# Fitting a helical minibinder to a HigA antidote protein

How do you cover a patch of oily side chains when charged and polar groups lie right beside them? This site on a bacterial addiction module antidote protein of the HigA family mixes aromatic rings, prolines and methionines with acids, hydroxyls and an arginine. Burying nonpolar surface generally pays, while taking water away from a polar group carries a cost.

The target sequence: MAMHNPPHPGEFIQATYMDPFDLNFRYLARQLDVAASTLNRVLKTQSGVSPEMALRLSKALGRSPESWLSM

The starting design, a 92-residue minibinder: SLKEAIEVLLASIETAEKNGDLFHDMMELSRNVGKMELKDAEKIAEEKKEAFDKLKKGVEANPKLKGFKRSLEIVEGFIDNFLKDVREAIAN

Predicted complex (target, then binder):
């Protein structure tokens, strides 16, 4: 069965949790307590969501860590 | 007014929450589709499409929520592409 690829999580995070609220990249990195470069790689779809990042995203944006990890 | 600003913020949070729920539900469905009956996957995606269409109508009716345009496009495309793929697989 041929399936379209799911959307990238970084694009969804940017469009849903950042842009509508005028949140900037540095603010989000600070709230996640991660290096700006680490967050940039996830948002630019250059890295997947690590277990540690999934926990931090869960704390900041909700949902379970498993939900974020499976993205 | 302050009240209006608070109402817009609450509406924005609700929009992000509802569209985020749809996104994550579709991610889960996409991961599981190979292990389920295709008709069941289609039914779940159709339910998500109905919920999405209701959300989209509410957001489009409120100019203060226009910042969610791209967020809605991402989820709409996800659901529509999934339904197209599953329906094609069912037909073949």
């Amino acid at each position: 069965m041929a399936m379209h690829n799911p959307p990238h999580p970084g694009e969804f995070i940017q469009a849903t949790y950042m842009d509508p609220f005028d949140l900037n990249f540095r603010y989000l990195a600070r709230q996640l307590d991660v290096a700006a470069s680490t967050l940039n790689r996830v948002l630019k779809t250059q890295s997947g969501v690590s277990p540690e990042m999934a926990l931090r995203l869960s704390k900041a944006l909700g949902r379970s860590p498993e939900s974020w990890l499976s993205m | 007014s302050l009240k209006e600003a608070i109402e817009v913020l609450l509406a924005s949070i609700e929009t992000a929450e509802k569209n985020g729920d749809l996104f994550h539900d579709m991610m889960e469905l996409s991961r599981n589709v190979g292990k389920m009956e295709l008709k069941d996957a289609e039914k779940i995606a159709e339910e998500k499409k109905e919920a999405f269409d209701k959300l989209k109508k509410g957001v489009e009716a409120n100019p203060k929520l226009k910042g969610f345009k791209r967020s809605l496009e991402i989820v709409e495309g996800f659901i529509d592409n999934f339904l197209k793929d599953v329906r094609e697989a069912i037909a073949n």

The binder faced the target mainly with its first and third helices. Each round made one or two substitutions in the working design, meaning the best one so far. All structures and binding effects described here were computed, not measured.

## Round 1: G20I+I74F

With G20I+I74F, the design was predicted to bind far worse. Binder G20, in helix 1, had only grazed target F12, Y17 and R63, while I74, in helix 3, had rested against target P7, E11 and F12. The variant could not be placed reliably on the target. Crowding from the added bulk was plausible, but neither substitution could be blamed alone, and both were dropped.

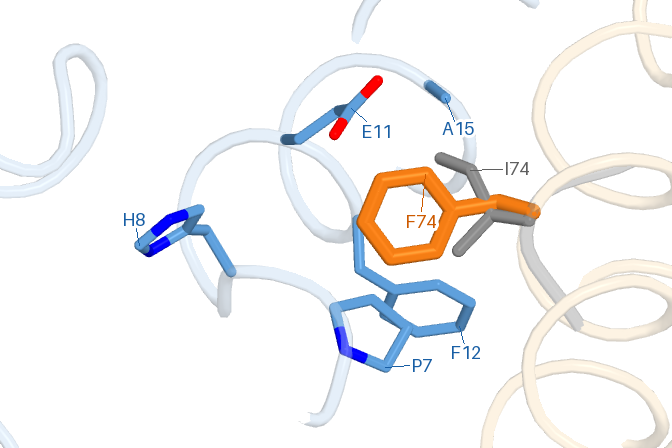
I74F laid onto the earlier pose, with the old side chain gray, the new one orange, and target P7, E11, F12 and their neighbors blue. Dashes in these pictures mark polar contacts in a single prediction; some don't hold up in repeat predictions, and the text doesn't count them.

## Round 2: F23N+F68V

F23N+F68V also scored far below the starting design and was discarded. In helix 1, binder F23 had covered target P7, F12 and M71, and in helix 3, F68 had met target P20 and F21. No dependable bound structure emerged. Replacing two large rings with a small amide and a short branched chain probably gave up too much nonpolar surface.

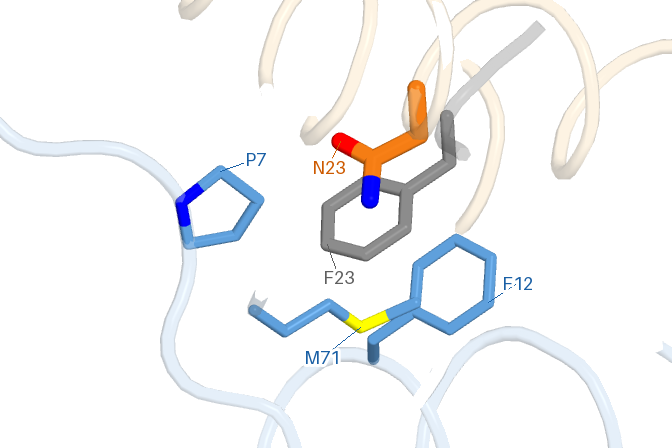
Binder substitution F23N beside target P7, F12 and M71.

## Round 3: H24F+F82A

H24F+F82A was expected to enhance affinity, and the variant became the working design. Binder H24, in helix 1, had lain against target R63, W68 and M71 and hydrogen-bonded to target S67. Phenylalanine lost that bond but touched all four residues. In helix 3, shortening binder F82 left only a glancing contact with target M3. A less polar ring may have suited the tryptophan and methionine, although the two substitutions were never tested separately.

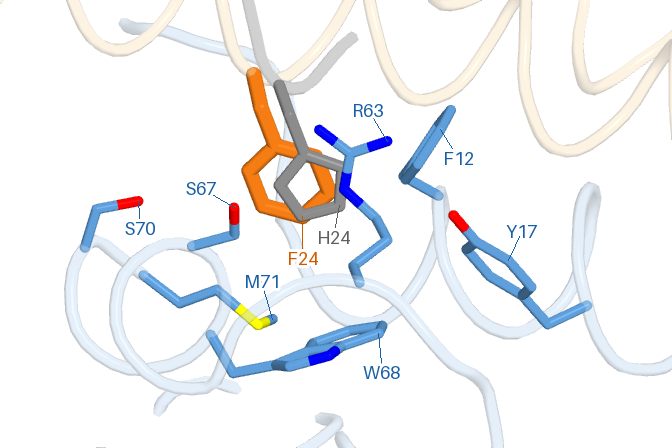
H24F among target residues including R63, S67, W68 and M71.

## Round 4: F78Y+V86I

Predicted binding was essentially unchanged by F78Y+V86I, so neither was kept. On binder helix 3, Y78 sat against target P6 and P7 as the phenylalanine had, and I86 made fuller contact with target M1 than valine did. Binder M27, meanwhile, lost touch with target P6. These small changes may have offset each other or simply mattered little.

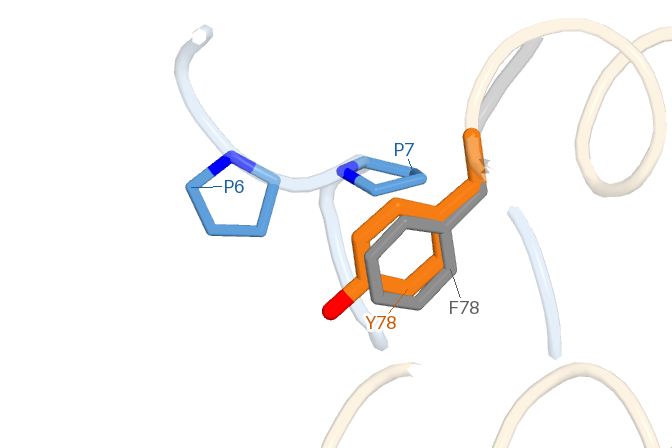
F78Y next to target P6 and P7.

## Round 5: A89V

A89V scored level with the working design and was not adopted. Near the end of binder helix 3, both alanine and valine touched target M1. The larger side chain found no new partner, and extra bulk against the very tip of the target chain apparently offered little.

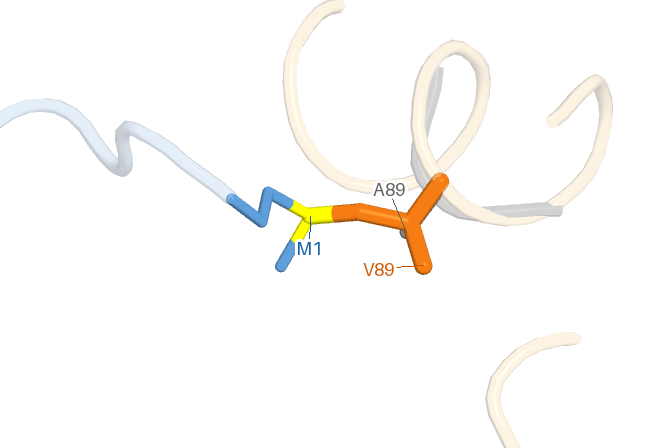
A89V beside target M1.

## Round 6: S71D

S71D was expected to reduce affinity sharply, and serine stayed. Binder S71, in helix 3, had contacted target A15 and T16 and hydrogen-bonded to the threonine. Aspartate preserved all of this, but binder I74 and V75 lost target F12, and binder R31 lost its bond to the backbone of target S70.

New contacts from binder E17, F23 and F24 to target R63, M71 and F12, respectively, did not compensate. A likely cause was the cost of partly burying a negative charge near nonpolar surface.

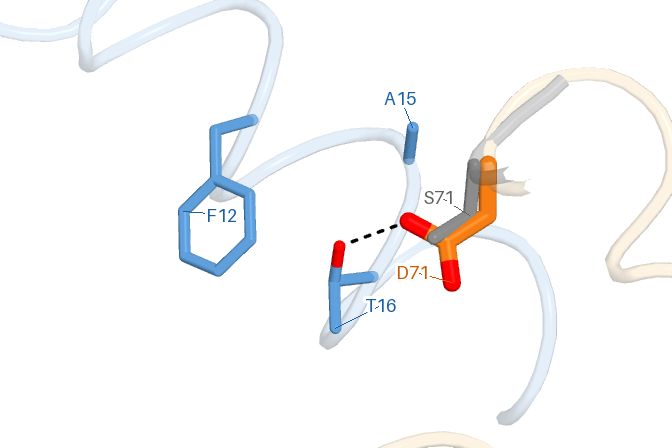
S71D with target F12, A15 and T16.

## Round 7: M27A

The M27A variant was predicted to bind about as well as the working design. Binder M27, in helix 1, had leaned on target P6, whereas alanine made no consistent contact with the target. That interaction seemed dispensable, but removing it brought no advantage, so methionine remained.

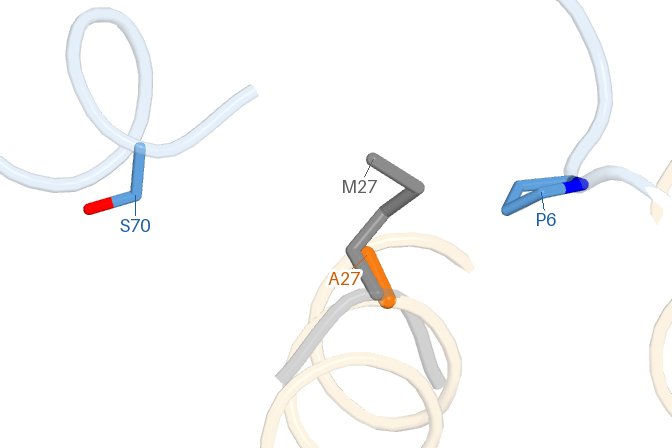
M27A near target P6 and S70.

## Round 8: G20E

G20E produced a far poorer predicted binder and was rejected. The binder's glycine had lain just within reach of target F12, Y17 and R63. With glutamate, there was no trustworthy bound arrangement to inspect. Although the arginine offered a possible partner, confining a carboxylate beside aromatic rings may have cost more than a salt bridge could repay.

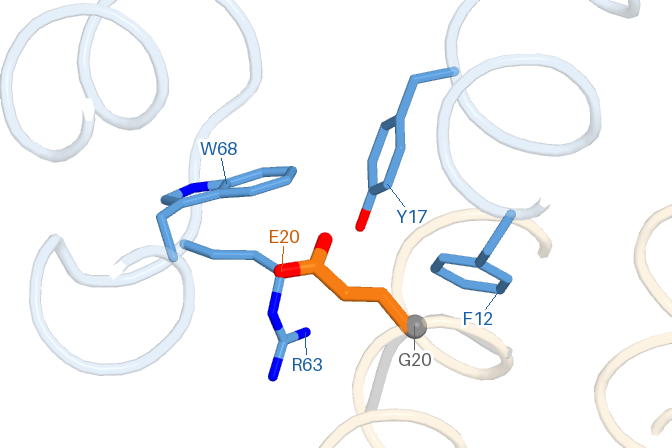
G20E laid onto the earlier pose, with target F12, Y17, R63 and W68.

## Round 9: G20I

On its own, G20I was expected neither to help nor to hurt, and glycine was retained. Isoleucine pressed against target F12, T16 and Y17, and binder F23 and M27 picked up target M71. In exchange, binder I13, R31 and V75 lost interactions with target F21, S70 and F12, respectively.

This shifted suspicion for round 1 toward I74F or the combination, though the working design had changed in between.

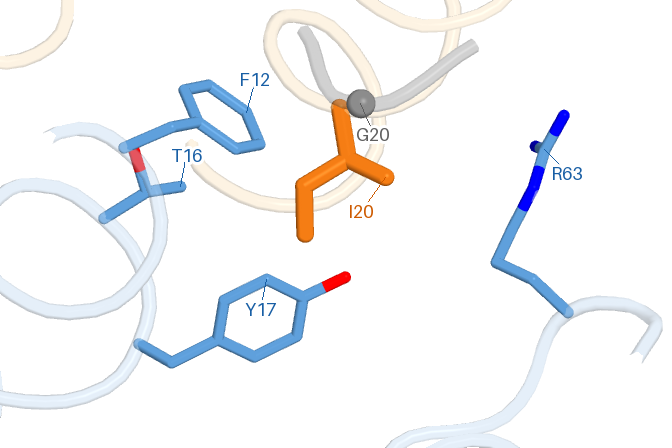
G20I with target F12, T16, Y17 and R63.

## Round 10: I13F+F23N

I13F+F23N was expected to hurt badly and went no further. On binder helix 1, I13 had touched target F21, and F23 had covered target P7 and F12. The variant's position on the target was uncertain. Both variants containing F23N had now fared very poorly, which suggested that the ring mattered, although each carried a second substitution.

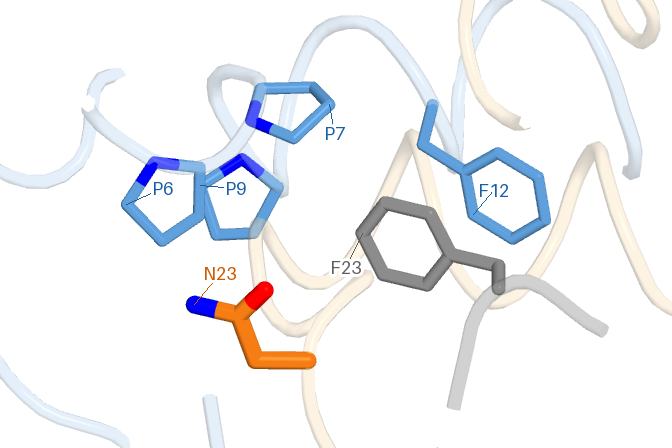
F23N laid onto the earlier pose, beside target P6, P7, P9 and F12.

## Round 11: G20V

G20V scored below the working design and was set aside. Valine turned glycine's faint contacts with target F12, Y17 and R63 into close ones. Binder F23 gained target M71, binder V75 lost target F12, and binder R31 traded its backbone bond with target S70 for another hydrogen bond to that residue. The contacts did not explain why valine fared worse than the larger isoleucine.

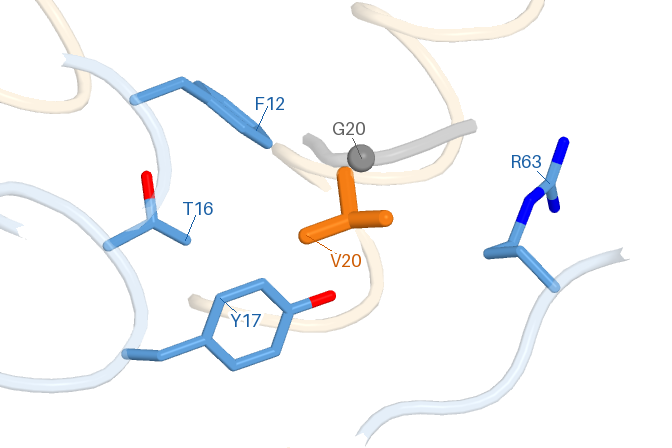
G20V among target F12, T16, Y17 and R63.

## Round 12: I74A+D85Y

A large loss of affinity was predicted for I74A+D85Y, so this helix 3 pair was dropped. Where binder I74 had touched target P7, E11 and F12, alanine reached only the proline. Binder D85 had contacted target M3 and hydrogen-bonded to both the backbone and side chain of target H4, but tyrosine met only target M1.

Binder R70 also lost its salt bridge to target E11, and binder S71 its bond to target T16. Despite some new packing on target F12 and M3, the helix appeared to have loosened, and either substitution could have been responsible.

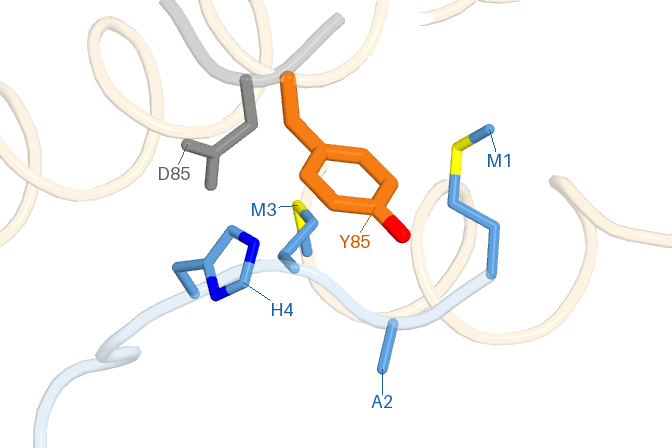
D85Y alongside target M1, A2, M3 and H4.

## Round 13: F23Y+S30V

F23Y+S30V made no appreciable difference to predicted binding and was not carried forward. On binder helix 1, Y23 preserved the ring's contacts with target P7 and F12. Binder S30 had skimmed target P6, and valine merely skimmed target M3 as well. The result fit the idea that binder position 23 favored an aromatic ring and could tolerate a hydroxyl on it.

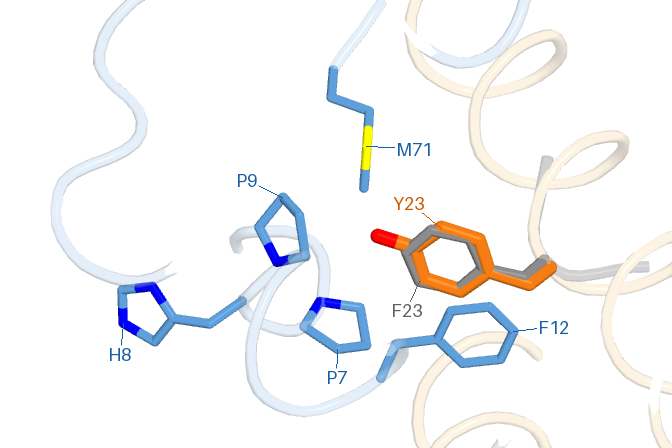
F23Y near target P7, H8, P9, F12 and M71.

## Round 14: A16K

A16K gave a better predicted binder and joined the working design. In helix 1, binder A16 had touched only target F21. Lysine reached target Y17 too, while binder I13 lost its contact with target F21. No salt bridge appeared, so the benefit may have come from laying lysine's long hydrocarbon stem against the two rings.

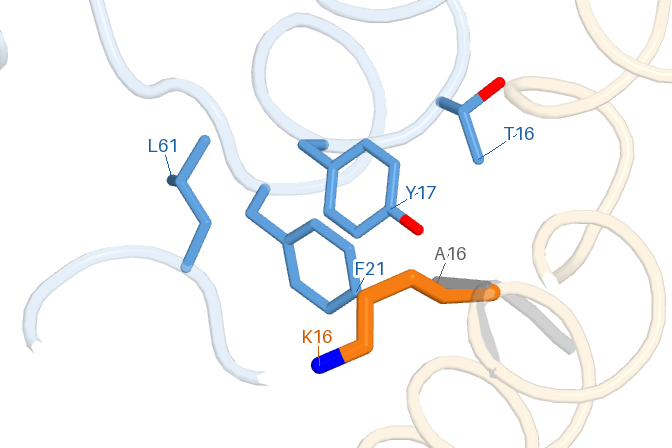
A16K with target T16, Y17, F21 and L61.

## Round 15: S71I+F78Y

The S71I+F78Y variant was predicted to bind better, and both substitutions were kept. Binder I71 gave up serine's hydrogen bond to target T16, stayed against target A15 and T16, and added target F12. Binder Y78 extended its contacts from target P6 and P7 to N5.

Elsewhere, binder E17 gained a salt bridge and a backbone hydrogen bond with target R63, and binder F23 reached target P6, while binder F24 and I74 lost target W68 and F12, respectively. Since F78Y had been part of a neutral pair in round 4, nonpolar packing by I71 was the likelier contributor, but no variant isolated it.

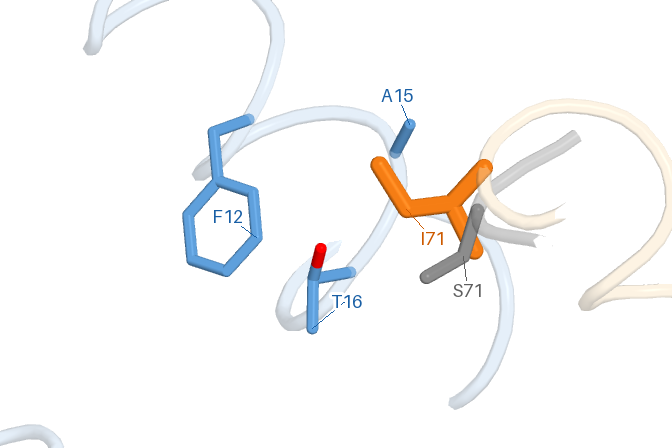
S71I beside target F12, A15 and T16.

## Round 16: G20A

G20A was expected to reduce affinity, leaving glycine in place. Binder G20 had brushed target F12 and R63, and alanine added only faint contacts with target T16 and Y17. Binder K16 gained target T16 and binder F24 regained target W68, but binder E17 lost its backbone hydrogen bond with target R63, and binder M27 lost target P6. The helix may have shifted subtly, though size alone could not be the explanation, given that isoleucine had been tolerated earlier.

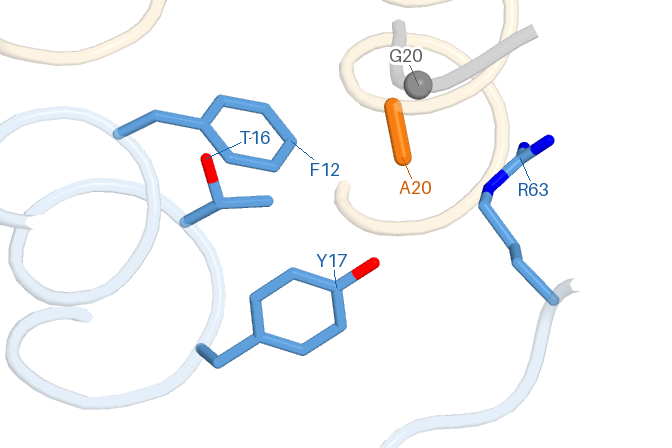
G20A with target F12, T16, Y17 and R63.

## The final design

The best design overall came from round 15. It carried A16K+H24F+S71I+F78Y+F82A and was predicted to bind far better than the start, with a confidently modelled interface.

Its sequence: SLKEAIEVLLASIETKEKNGDLFFDMMELSRNVGKMELKDAEKIAEEKKEAFDKLKKGVEANPKLKGFKRILEIVEGYIDNALKDVREAIAN

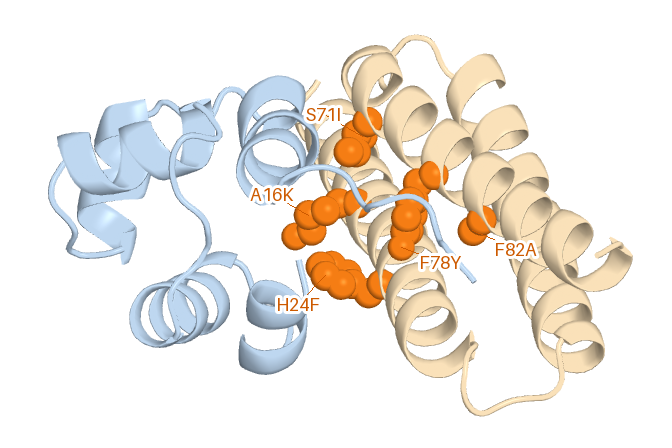
The whole final complex, with the target pale blue, the binder pale orange, and side chains that differ from the start as orange spheres.

## What this target wants from a binder

The predictions favored nonpolar cover over target P6, P7, F12 and M71. In the binder, that meant aromatic rings at 23, 24 and 78 and isoleucines at 71 and 74, although much of this evidence came from paired substitutions. Beside that core, binder position 16 did better with a long lysine against target Y17 and F21, next to the patch covered by binder L9 and F68.

Polar partners completed the modelled interface: binder E17 and D21 for target R63, binder R70 for target E11 and D19, and binder D85 for target H4. Extra bulk at binder 86 or 89, near target M1, brought no predicted gain.

The predictions argued against acidic side chains at binder 20 and 71 and, less directly, against asparagine at 23, resizing I74 or replacing D85. Glycine remained the preferred choice at binder 20, where only isoleucine matched it among the residues tried and additional contacts never improved predicted binding.